# Reading a nanobody's contact surface, one edit at a time

The target is a glutaredoxin domain-containing protein from a viral metagenome.

Target sequence: MDYLQPMDGIYTIYTRSGCSYCKMVMELLKHENPAVDEVCCDEYIAHSKPQFFQFIKQIAGKEHKTFPVVFLDREFIGGYTETKAFLEYLDTLPKS

Starting nanobody, numbered straight along the chain: EVQLVESGGGLVQAGGSLRLSCVASGITLRGRELAWYRQPPGNERDWVATIIIGVTRYADSVKGRFTVSRDNAKNTLYLQMNSLEPEDTATYYCWDQESRIWGQGTLVTVSS

The predicted pose of the binder on its target:
């Protein structure tokens, strides 16, 4: 199974149908620049859920077996909770 | 042993440009929160810019003039400084948040 890879320079979000947190993270990130790339994983999961999450483990460098799966610039962030925390942390950075 | 080494500082006339480099050893910069700070003569160290993954943030005094970037292949953090002003005169330091290590600094002097 050939899985779509995370993209450079933008958010890549792996989602599934019926995922409330996937919708929430998409809305959260639409207010951001850069652009957002959504990868619907329904067919990946239908083929093999364990194989899909092994792929995620390889590219994330850790186990993550829930949706959404969020990357920025090919680097793993996490799910909804981690993405929200990351954005909140960015808001705390010094400005001047 | 973790080391950050800044370079590229020097004397430049107001309105000029300079590119600073920060080469890391003992750590891989990819995925890290990294920052540039500057210390004007006789003053405290001030935040200049941060890069975390693909997100950049800038102090208001440098926004639109300075650009932070990272070249993961060279394990190097950059600061491109354009439209330099005498108030930009300082020793510039790179900072790695995770290791809490500073570089040794590189002096930038902007003359009018």
């Amino acid at each position: 199974m050939d899985y779509l890879q995370p993209m450079d320079g933008i958010y890549t979000i792996y989602t599934r149908s019926g995922c409330s947190y996937c919708k929430m993270v998409m809305e959260l990130l639409k207010h951001e620049n850069p652009a957002v790339d959504e990868v619907c994983c329904d067919e990946y999961i239908a083929h093999s859920k364990p194989q899909f999450f092994q792929f995620i483990k390889q590219i994330a460098g850790k186990e993550h077996k829930t949706f959404p799966v969020v990357f920025l610039d090919r680097e793993f962030i996490g799910g909804y909770t981690e993405t929200k925390a990351f954005l909140e942390y960015l808001d705390t950075l010094p400005k001047s | 042993e973790v080391q950050l080494v800044e370079s590229g500082g020097g004397l430049v006339q107001a309105g000029g440009s300079l590119r600073l480099s920060c080469v890391a050893s003992g750590i891989t910069l990819r995925g890290r929160e990294l920052a540039w700070y500057r210390q004007p003569p006789g003053n405290e160290r001030d935040w200049v810019a941060t890069i975390i993954i693909g997100v950049t943030r800038y102090a208001d005094s440098v926004k639109g003039r300075f650009t932070v970037s990272r070249d993961n292949a060279k394990n190097t953090l950059y600061l491109q400084m354009n439209s330099l002003e005498p108030e930009d005169t300082a020793t510039y330091y790179c900072w790695d948040q995770e290791s809490r290590i500073w570089g040794q600094g590189t002096l930038v002097t902007v003359s009018s």

Every structure and every verdict on binding below is computed from a modelled interface, not measured in a laboratory.

## R30K and I52R

Scoring of R30K with I52R against the target places the candidate far below the reference, as a prediction. In the reference, the binder's Arg30, in CDR1, forms a salt bridge with the target's Glu75, while Ile52, in CDR2, rests against Phe86 and Tyr89. The model cannot place either new side chain reliably. Lysine keeps the positive charge at position 30, so the charged arginine replacing oily Ile52 is perhaps the likelier problem, though the pair was not separated. The starting design remains the reference.

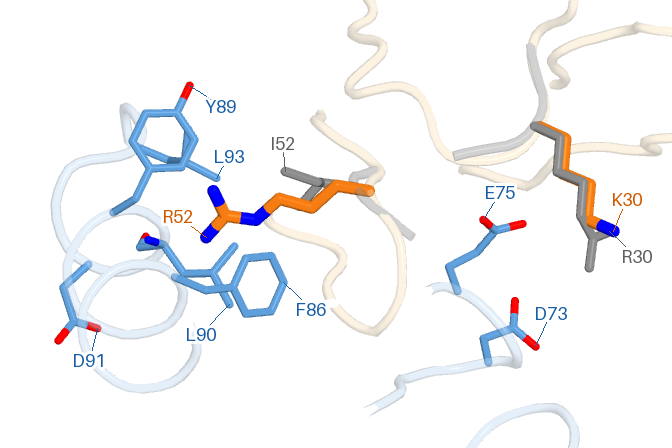
Close-up of R30K and I52R laid onto the earlier pose, with the old side chains gray, the new ones orange and target residues including Glu75, Phe86 and Tyr89 blue. Throughout, dashed lines are the polar contacts of just the one model drawn; the text goes by what most predictions agree on, which may be fewer bonds.

## I53L and G54S

After I53L and G54S, the binder likely binds about as before. Both positions are in CDR2. Ile53 touches the target's Leu72, Glu75 and Phe86; Leu53 keeps the first two, adds Asp73 and loses Phe86. Gly54 has only faint contact, whereas Ser54 meets Gly9 and Pro34 and hydrogen-bonds to Asp73 through both backbone and side chain. The whole pose shifts, with the binder's Arg57 now pairing with the target's Glu32. Perhaps these gains only offset what the shift costs. The reference is unchanged.

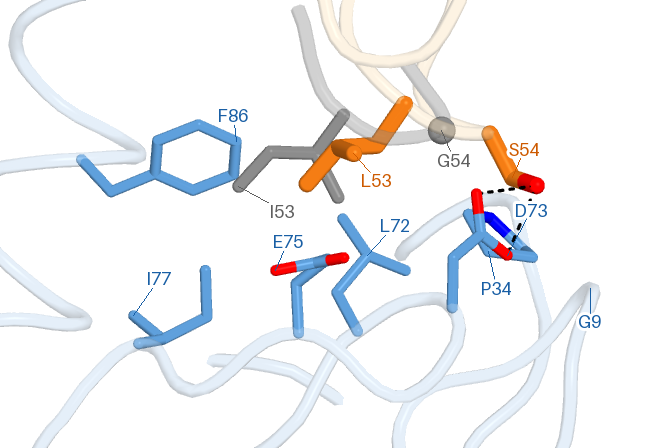
Close-up of I53L and G54S beside the target's Gly9, Pro34, Leu72, Asp73, Glu75 and Phe86.

## R30Y and T50V

Candidate: R30Y with T50V; predicted classification: affinity-neutral. Tyr30 still lies against the target's Glu75 but gives up the salt bridge that Arg30 made. In CDR2, Thr50 has no steady partner on the target, and Val50 gains only a glancing touch on Leu93. Contact through the large aromatic ring may make up for the missing charge. The reference stays in place.

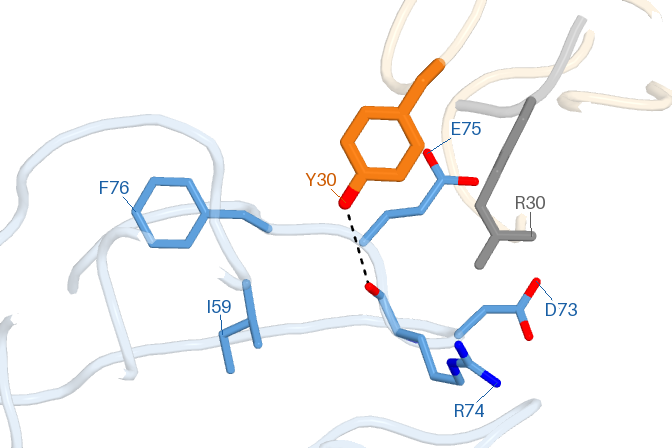
Close-up of R30Y beside the target's Ile59, Asp73, Arg74, Glu75 and Phe76.

## G31E and V55P

In the variant with G31E and V55P, the bond with the target is predicted to be much weaker than in the reference. Gly31, in CDR1, lies close to the target's Glu75 with only slight contact. Val55, in CDR2, sits against Phe86 and Leu90. Neither replacement has a dependable modelled position. Glu31 would bring a negative charge towards the negative Glu75, a plausible source of repulsion, but V55P could be equally responsible. Neither edit is carried forward.

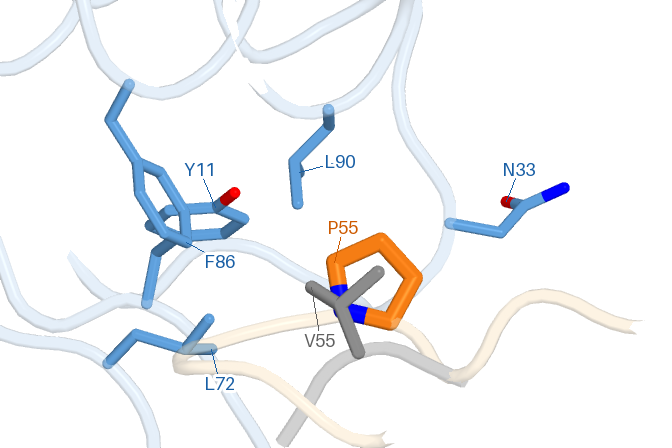
Close-up of V55P laid onto the earlier pose, beside the target's Tyr11, Asn33, Leu72, Phe86 and Leu90.

## I53P and R57Y

With I53P and R57Y, the interaction with the target is predicted to be greatly weakened. Ile53 had covered the target's Leu72, Glu75 and Phe86, and Arg57, also in CDR2, had hydrogen-bonded to the backbone of Leu90. No trustworthy arrangement emerges for Pro53 or Tyr57. Tyrosine lacks arginine's positive charge, which may matter here, but the two edits cannot be told apart. The reference is retained.

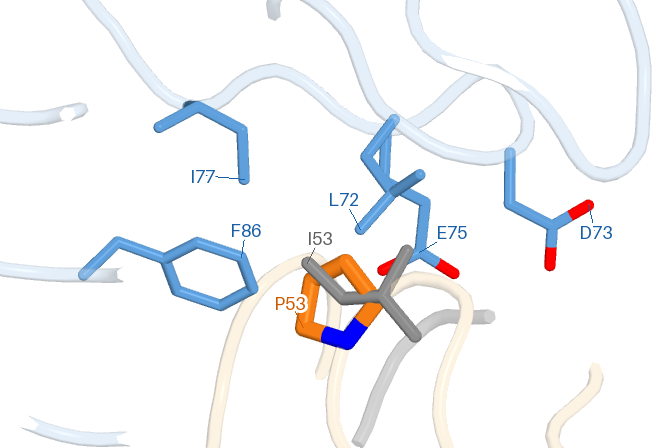
Close-up of I53P beside the target's Leu72, Asp73, Glu75, Ile77 and Phe86.

## I53V and R57W

Scoring of I53V with R57W against the target places the candidate far below the reference, by prediction. Val53 is a modest trim of Ile53, which touches the target's Leu72, Glu75 and Phe86. Trp57 is a larger change: a bulky, uncharged ring replaces the arginine that hydrogen-bonds to the backbone of Leu90. The model settles on no credible contacts for either, so blame can only be suspected, perhaps falling on the tryptophan. The reference does not move.

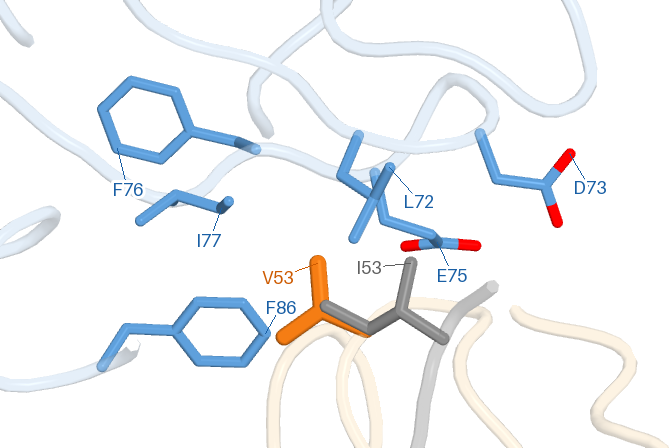
Close-up of I53V beside the target's Leu72, Asp73, Glu75, Phe76, Ile77 and Phe86.

## I52L and R57L

After I52L and R57L, the binder likely binds much more loosely. Ile52 had rested on the target's Phe86 and Tyr89, and Leu52 is equally oily and similar in size. Leu57, however, cannot replace the hydrogen bond from Arg57 to the backbone of Leu90, because its side chain is nonpolar. That makes R57L the natural suspect, without proving it, as neither new residue is placed with confidence. The reference stands.

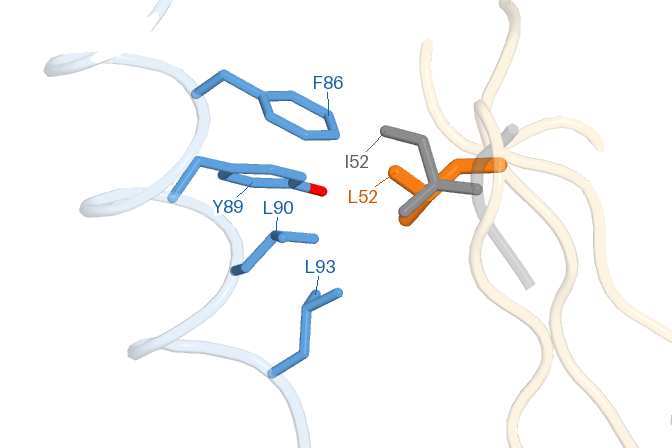
Close-up of I52L beside the target's Phe86, Tyr89, Leu90 and Leu93.

## R57E and A59D

Candidate: R57E with A59D; predicted classification: strongly affinity-reducing. Arg57 had reached the backbone of the target's Leu90, while Ala59, further along CDR2, had no steady partner. Both replacements are acidic, and neither has a position worth interpreting. Reversing the charge at position 57 may be harmful, but the added charge at position 59 could contribute too. Neither edit is kept.

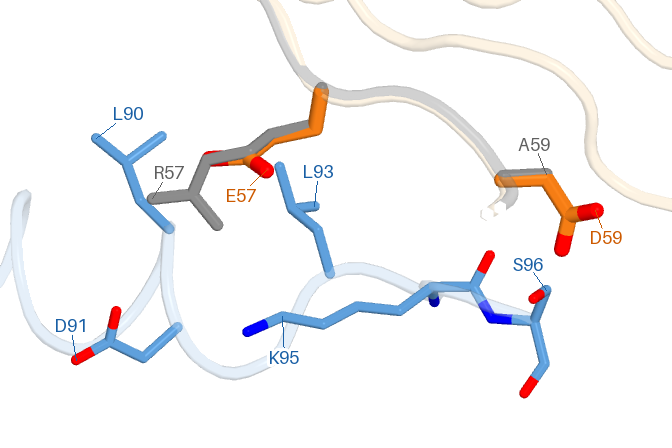
Close-up of R57E and A59D laid onto the earlier pose, beside the target's Leu90, Asp91, Leu93, Lys95 and Ser96.

## I53V and A59N

In the variant with I53V and A59N, the bond with the target is predicted to be about as strong as in the reference. Val53 keeps all three of Ile53's partners on the target: Leu72, Glu75 and Phe86. Asn59, like Ala59, has no steady contact. Valine is slightly smaller but still oily, which probably suits this patch. Since I53V is tolerated here, R57W looks more suspect in the earlier pairing. The reference remains as it was.

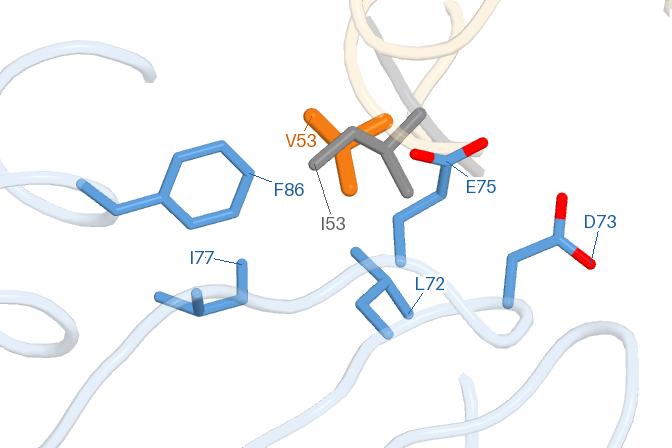
Close-up of I53V beside the target's Leu72, Asp73, Glu75, Ile77 and Phe86.

## E33W and I53V

With E33W and I53V, the interaction with the target is predicted to be broadly preserved. Glu33, in CDR1, hydrogen-bonds to the target's Tyr89. Trp33 gives up that bond but spreads over Ala85, Phe86 and Tyr89, a trade of polarity for aromatic surface that may roughly balance. Val53 keeps Leu72, Glu75 and Phe86 and adds Ile77. Elsewhere, the binder's Arg30 hydrogen-bonds to the backbone of Ile59, and its Trp47 and Arg57 both touch Leu93. These additions bring no clear predicted gain, and the reference holds.

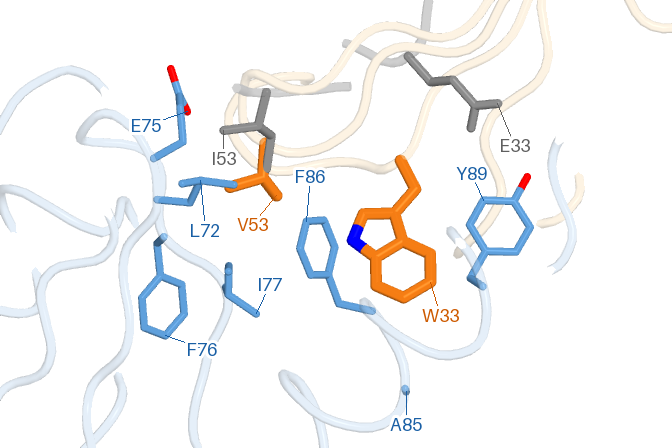
Close-up of E33W and I53V beside the target's Leu72, Glu75, Ile77, Ala85, Phe86 and Tyr89.

## R30Y and A59Y

Scoring of R30Y with A59Y against the target places the candidate about level with the reference, as a prediction. Tyr30 loses the salt bridge to the target's Glu75 but stays against that residue, and its side chain hydrogen-bonds to the backbone of Ile59 and Phe76. The binder's Gly31 also hydrogen-bonds to Glu75 through its own backbone. Tyr59, like Ala59, finds no steady partner. The polar, aromatic tyrosine may compensate for the lost charge. The reference is not replaced.

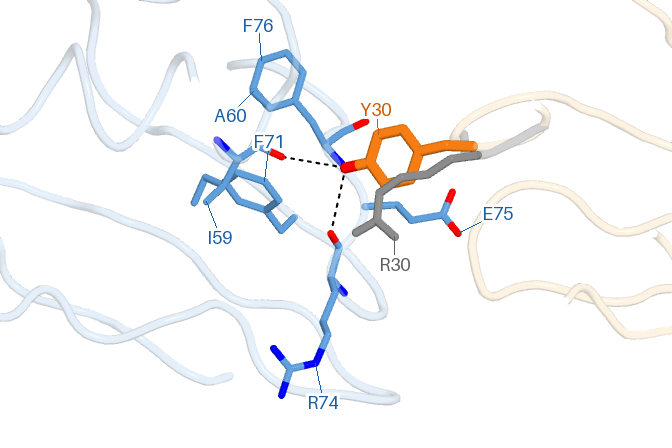
Close-up of R30Y, with the old binder laid onto the new pose, beside the target's Ile59, Ala60, Phe71, Arg74, Glu75 and Phe76.

## E33Q and R57F

After E33Q and R57F, the binder likely binds far more loosely. Glu33 had contacted and hydrogen-bonded to the target's Tyr89, and Arg57 had bonded to the backbone of Leu90. Gln33 remains polar but loses the negative charge; Phe57 loses both arginine's charge and its hydrogen-bonding ability. The second change seems the more disruptive, though only by inference, since neither side chain is reliably modelled. The reference stays.

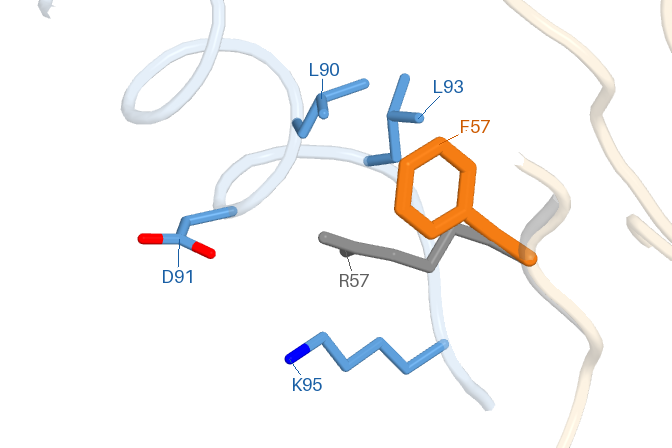
Close-up of R57F laid onto the earlier pose, beside the target's Leu90, Asp91, Leu93 and Lys95.

## G31R and I53L

Candidate: G31R with I53L; predicted classification: affinity-enhancing. Gly31 had only brushed the target's Glu75. Arg31 lies against it, forms a salt bridge with it, and hydrogen-bonds to the backbone of Phe76. Leu53 keeps Ile53's contacts with Leu72, Glu75 and Phe86. The opposite charges of Arg31 and Glu75 offer a likely reason, although the edits were not tested apart. Both are carried forward in the new reference.

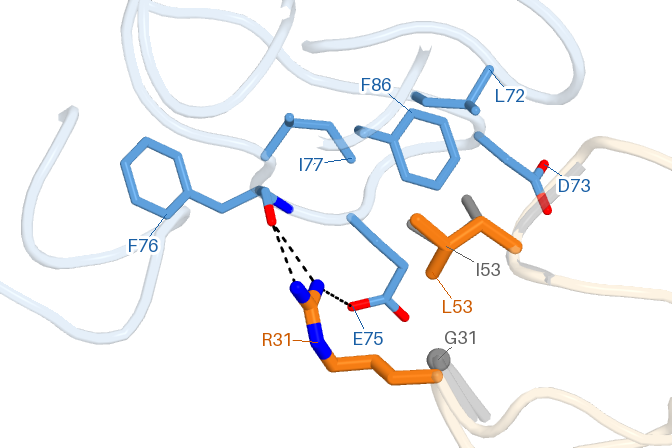
Close-up of G31R and I53L beside the target's Leu72, Asp73, Glu75, Phe76, Ile77 and Phe86.

## I52L and V55I

In the variant with I52L and V55I, the bond with the target is predicted to be stronger than in the reference. Leu52 keeps Ile52's place against the target's Phe86 and Tyr89. Val55 had touched Phe86 and Leu90; Ile55 keeps Leu90, leaves Phe86, and gains Pro34 and Leu72. Isoleucine's extra bulk may fill this oily surface better, but I52L shares any credit. It also appears that I52L need not be harmful, which deepens the suspicion about R57L earlier. Both edits join the reference.

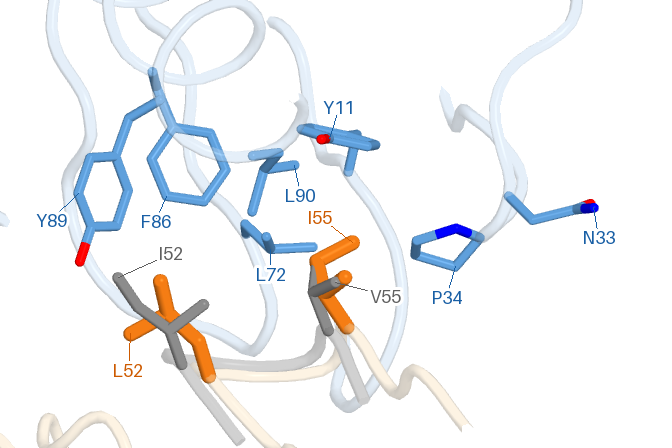
Close-up of I52L and V55I beside the target's Tyr11, Pro34, Leu72, Phe86, Tyr89 and Leu90.

## R31T and G54A

With R31T and G54A, the interaction with the target is predicted to be greatly strengthened. Thr31 still touches the target's Glu75 but gives up Arg31's salt bridge and its hydrogen bond to the backbone of Phe76. Gly54 had faint contact with Pro34, Leu72 and Asp73; Ala54 sits firmly against Gly9 and Asp73. The binder's Arg30 now hydrogen-bonds to the backbone of Asp73, and its Arg70, in the framework, forms a salt bridge with Asp73, while Leu53 loses Phe86. The new charge pairing may help, but the contacts do not fully explain so large a gain. Both edits enter the reference.

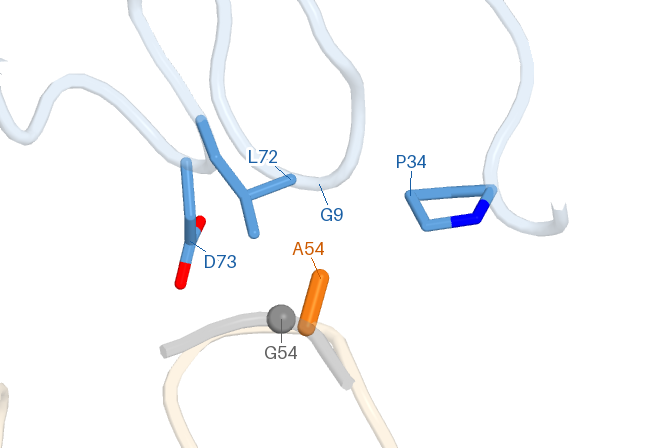
Close-up of G54A beside the target's Gly9, Pro34, Leu72 and Asp73.

## I55V and T56K

Scoring of I55V with T56K against the target places the candidate below the reference, by prediction. Ile55 touches the target's Leu72 and Leu90; Val55 keeps only Leu90. Thr56, its neighbour in CDR2, has no steady partner, and neither does Lys56. The smaller valine probably covers less of the oily surface, though an effect from the added lysine cannot be excluded. The reference is kept.

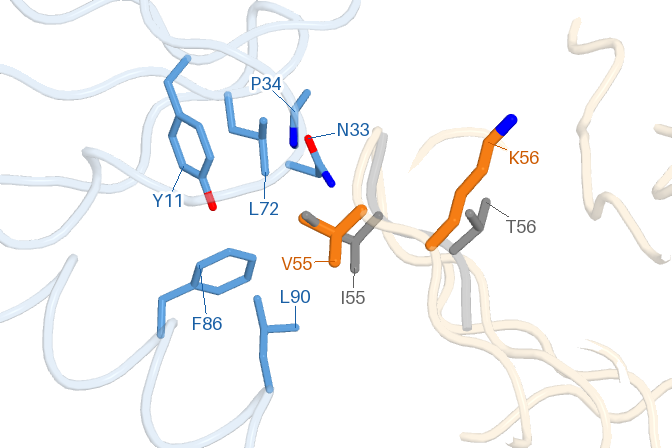
Close-up of I55V and T56K beside the target's Tyr11, Asn33, Pro34, Leu72, Phe86 and Leu90.

## T50S and A59I

After T50S and A59I, the binder likely binds much more loosely. In the current reference, Thr50 grazes the target's Leu93 and Pro94, and Ala59 grazes Ser96. Ser50 and Ile59 have no steady contact at all. The lost touches were faint, so they do not account for a fall this large. The reference is unaltered.

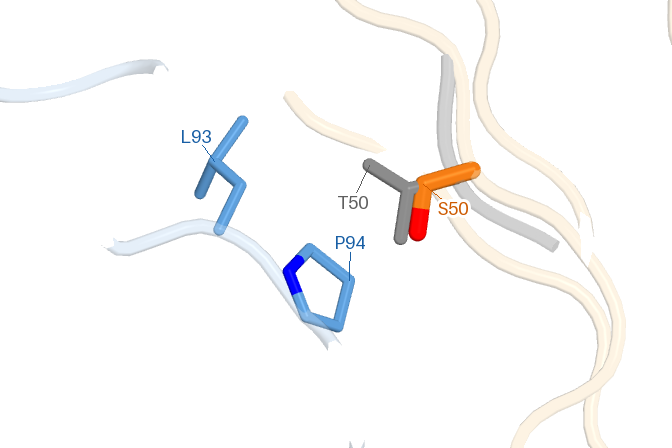
Close-up of T50S beside the target's Leu93 and Pro94.

## L53I and A54G

Candidate: L53I with A54G; predicted classification: affinity-reducing. Ile53 keeps Leu53's contacts with the target's Leu72 and Glu75 and regains Phe86. Gly54 loses Ala54's firm contact with Gly9 and Asp73, leaving only faint touches on Leu72 and Asp73. The binder's Glu33 gains Leu93 and its Ile55 gains Phe86, but Arg30 no longer hydrogen-bonds to the backbone of Asp73. Losing alanine's small side chain may outweigh the additions, though the edits remain entangled. The reference is unchanged.

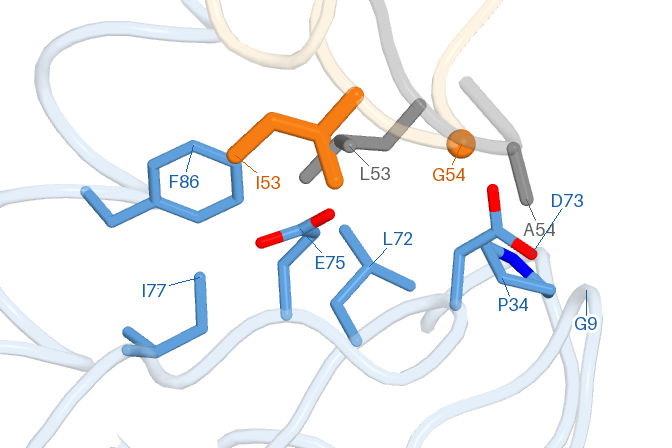
Close-up of L53I and A54G beside the target's Gly9, Pro34, Leu72, Asp73, Glu75 and Phe86.

## The overall best

The best design is the reference set by R31T and G54A. Relative to the start it carries G31T, I52L, I53L, G54A and V55I, and it is predicted to bind far better.

Final sequence: EVQLVESGGGLVQAGGSLRLSCVASGITLRTRELAWYRQPPGNERDWVATILLAITRYADSVKGRFTVSRDNAKNTLYLQMNSLEPEDTATYYCWDQESRIWGQGTLVTVSS

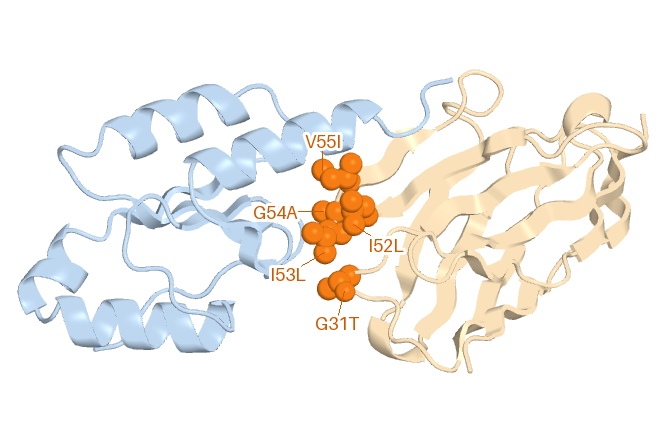
The whole final complex, with the target pale blue, the binder pale orange and the side chains that differ from the start shown as orange spheres.

## What this target wants from a binder

The predictions favor an oily CDR2 surface against the target's Leu72, Phe86, Tyr89 and Leu90. Leucine serves at positions 52 and 53 in the best design, and isoleucine at 55. Valine at 53 looks tolerable, but valine at 55 accompanied a loss. Arginine at 52 and proline at 53 or 55 appeared only in much weaker candidates, always with a second edit.

At position 54, small alanine accompanied the largest gain, and returning to glycine accompanied a loss; serine was roughly neutral in a shifted pose.

Near the target's Glu75, threonine or arginine at position 31 accompanied gains, whereas glutamate accompanied a large loss. Arg30 pairs with Glu75 in the best design, yet tyrosine held level twice, so a positive charge there seems useful rather than essential. Glu33 hydrogen-bonds to Tyr89, though tryptophan also appears workable.

Arg57 is best left alone. Tyrosine, tryptophan, leucine, glutamate and phenylalanine there all accompanied large predicted losses, though never as single edits. Its role remains uncertain, because it has no prominent contact in the final model.

At the edges, Trp47 covers the target's Pro94, Lys95 and Ser96, and Arg70 pairs with Asp73. Neither was varied, so keeping them is a cautious choice, not a tested rule. Positions 50 and 59 touch little, yet T50S with A59I was costly: faint contact does not guarantee freedom to change.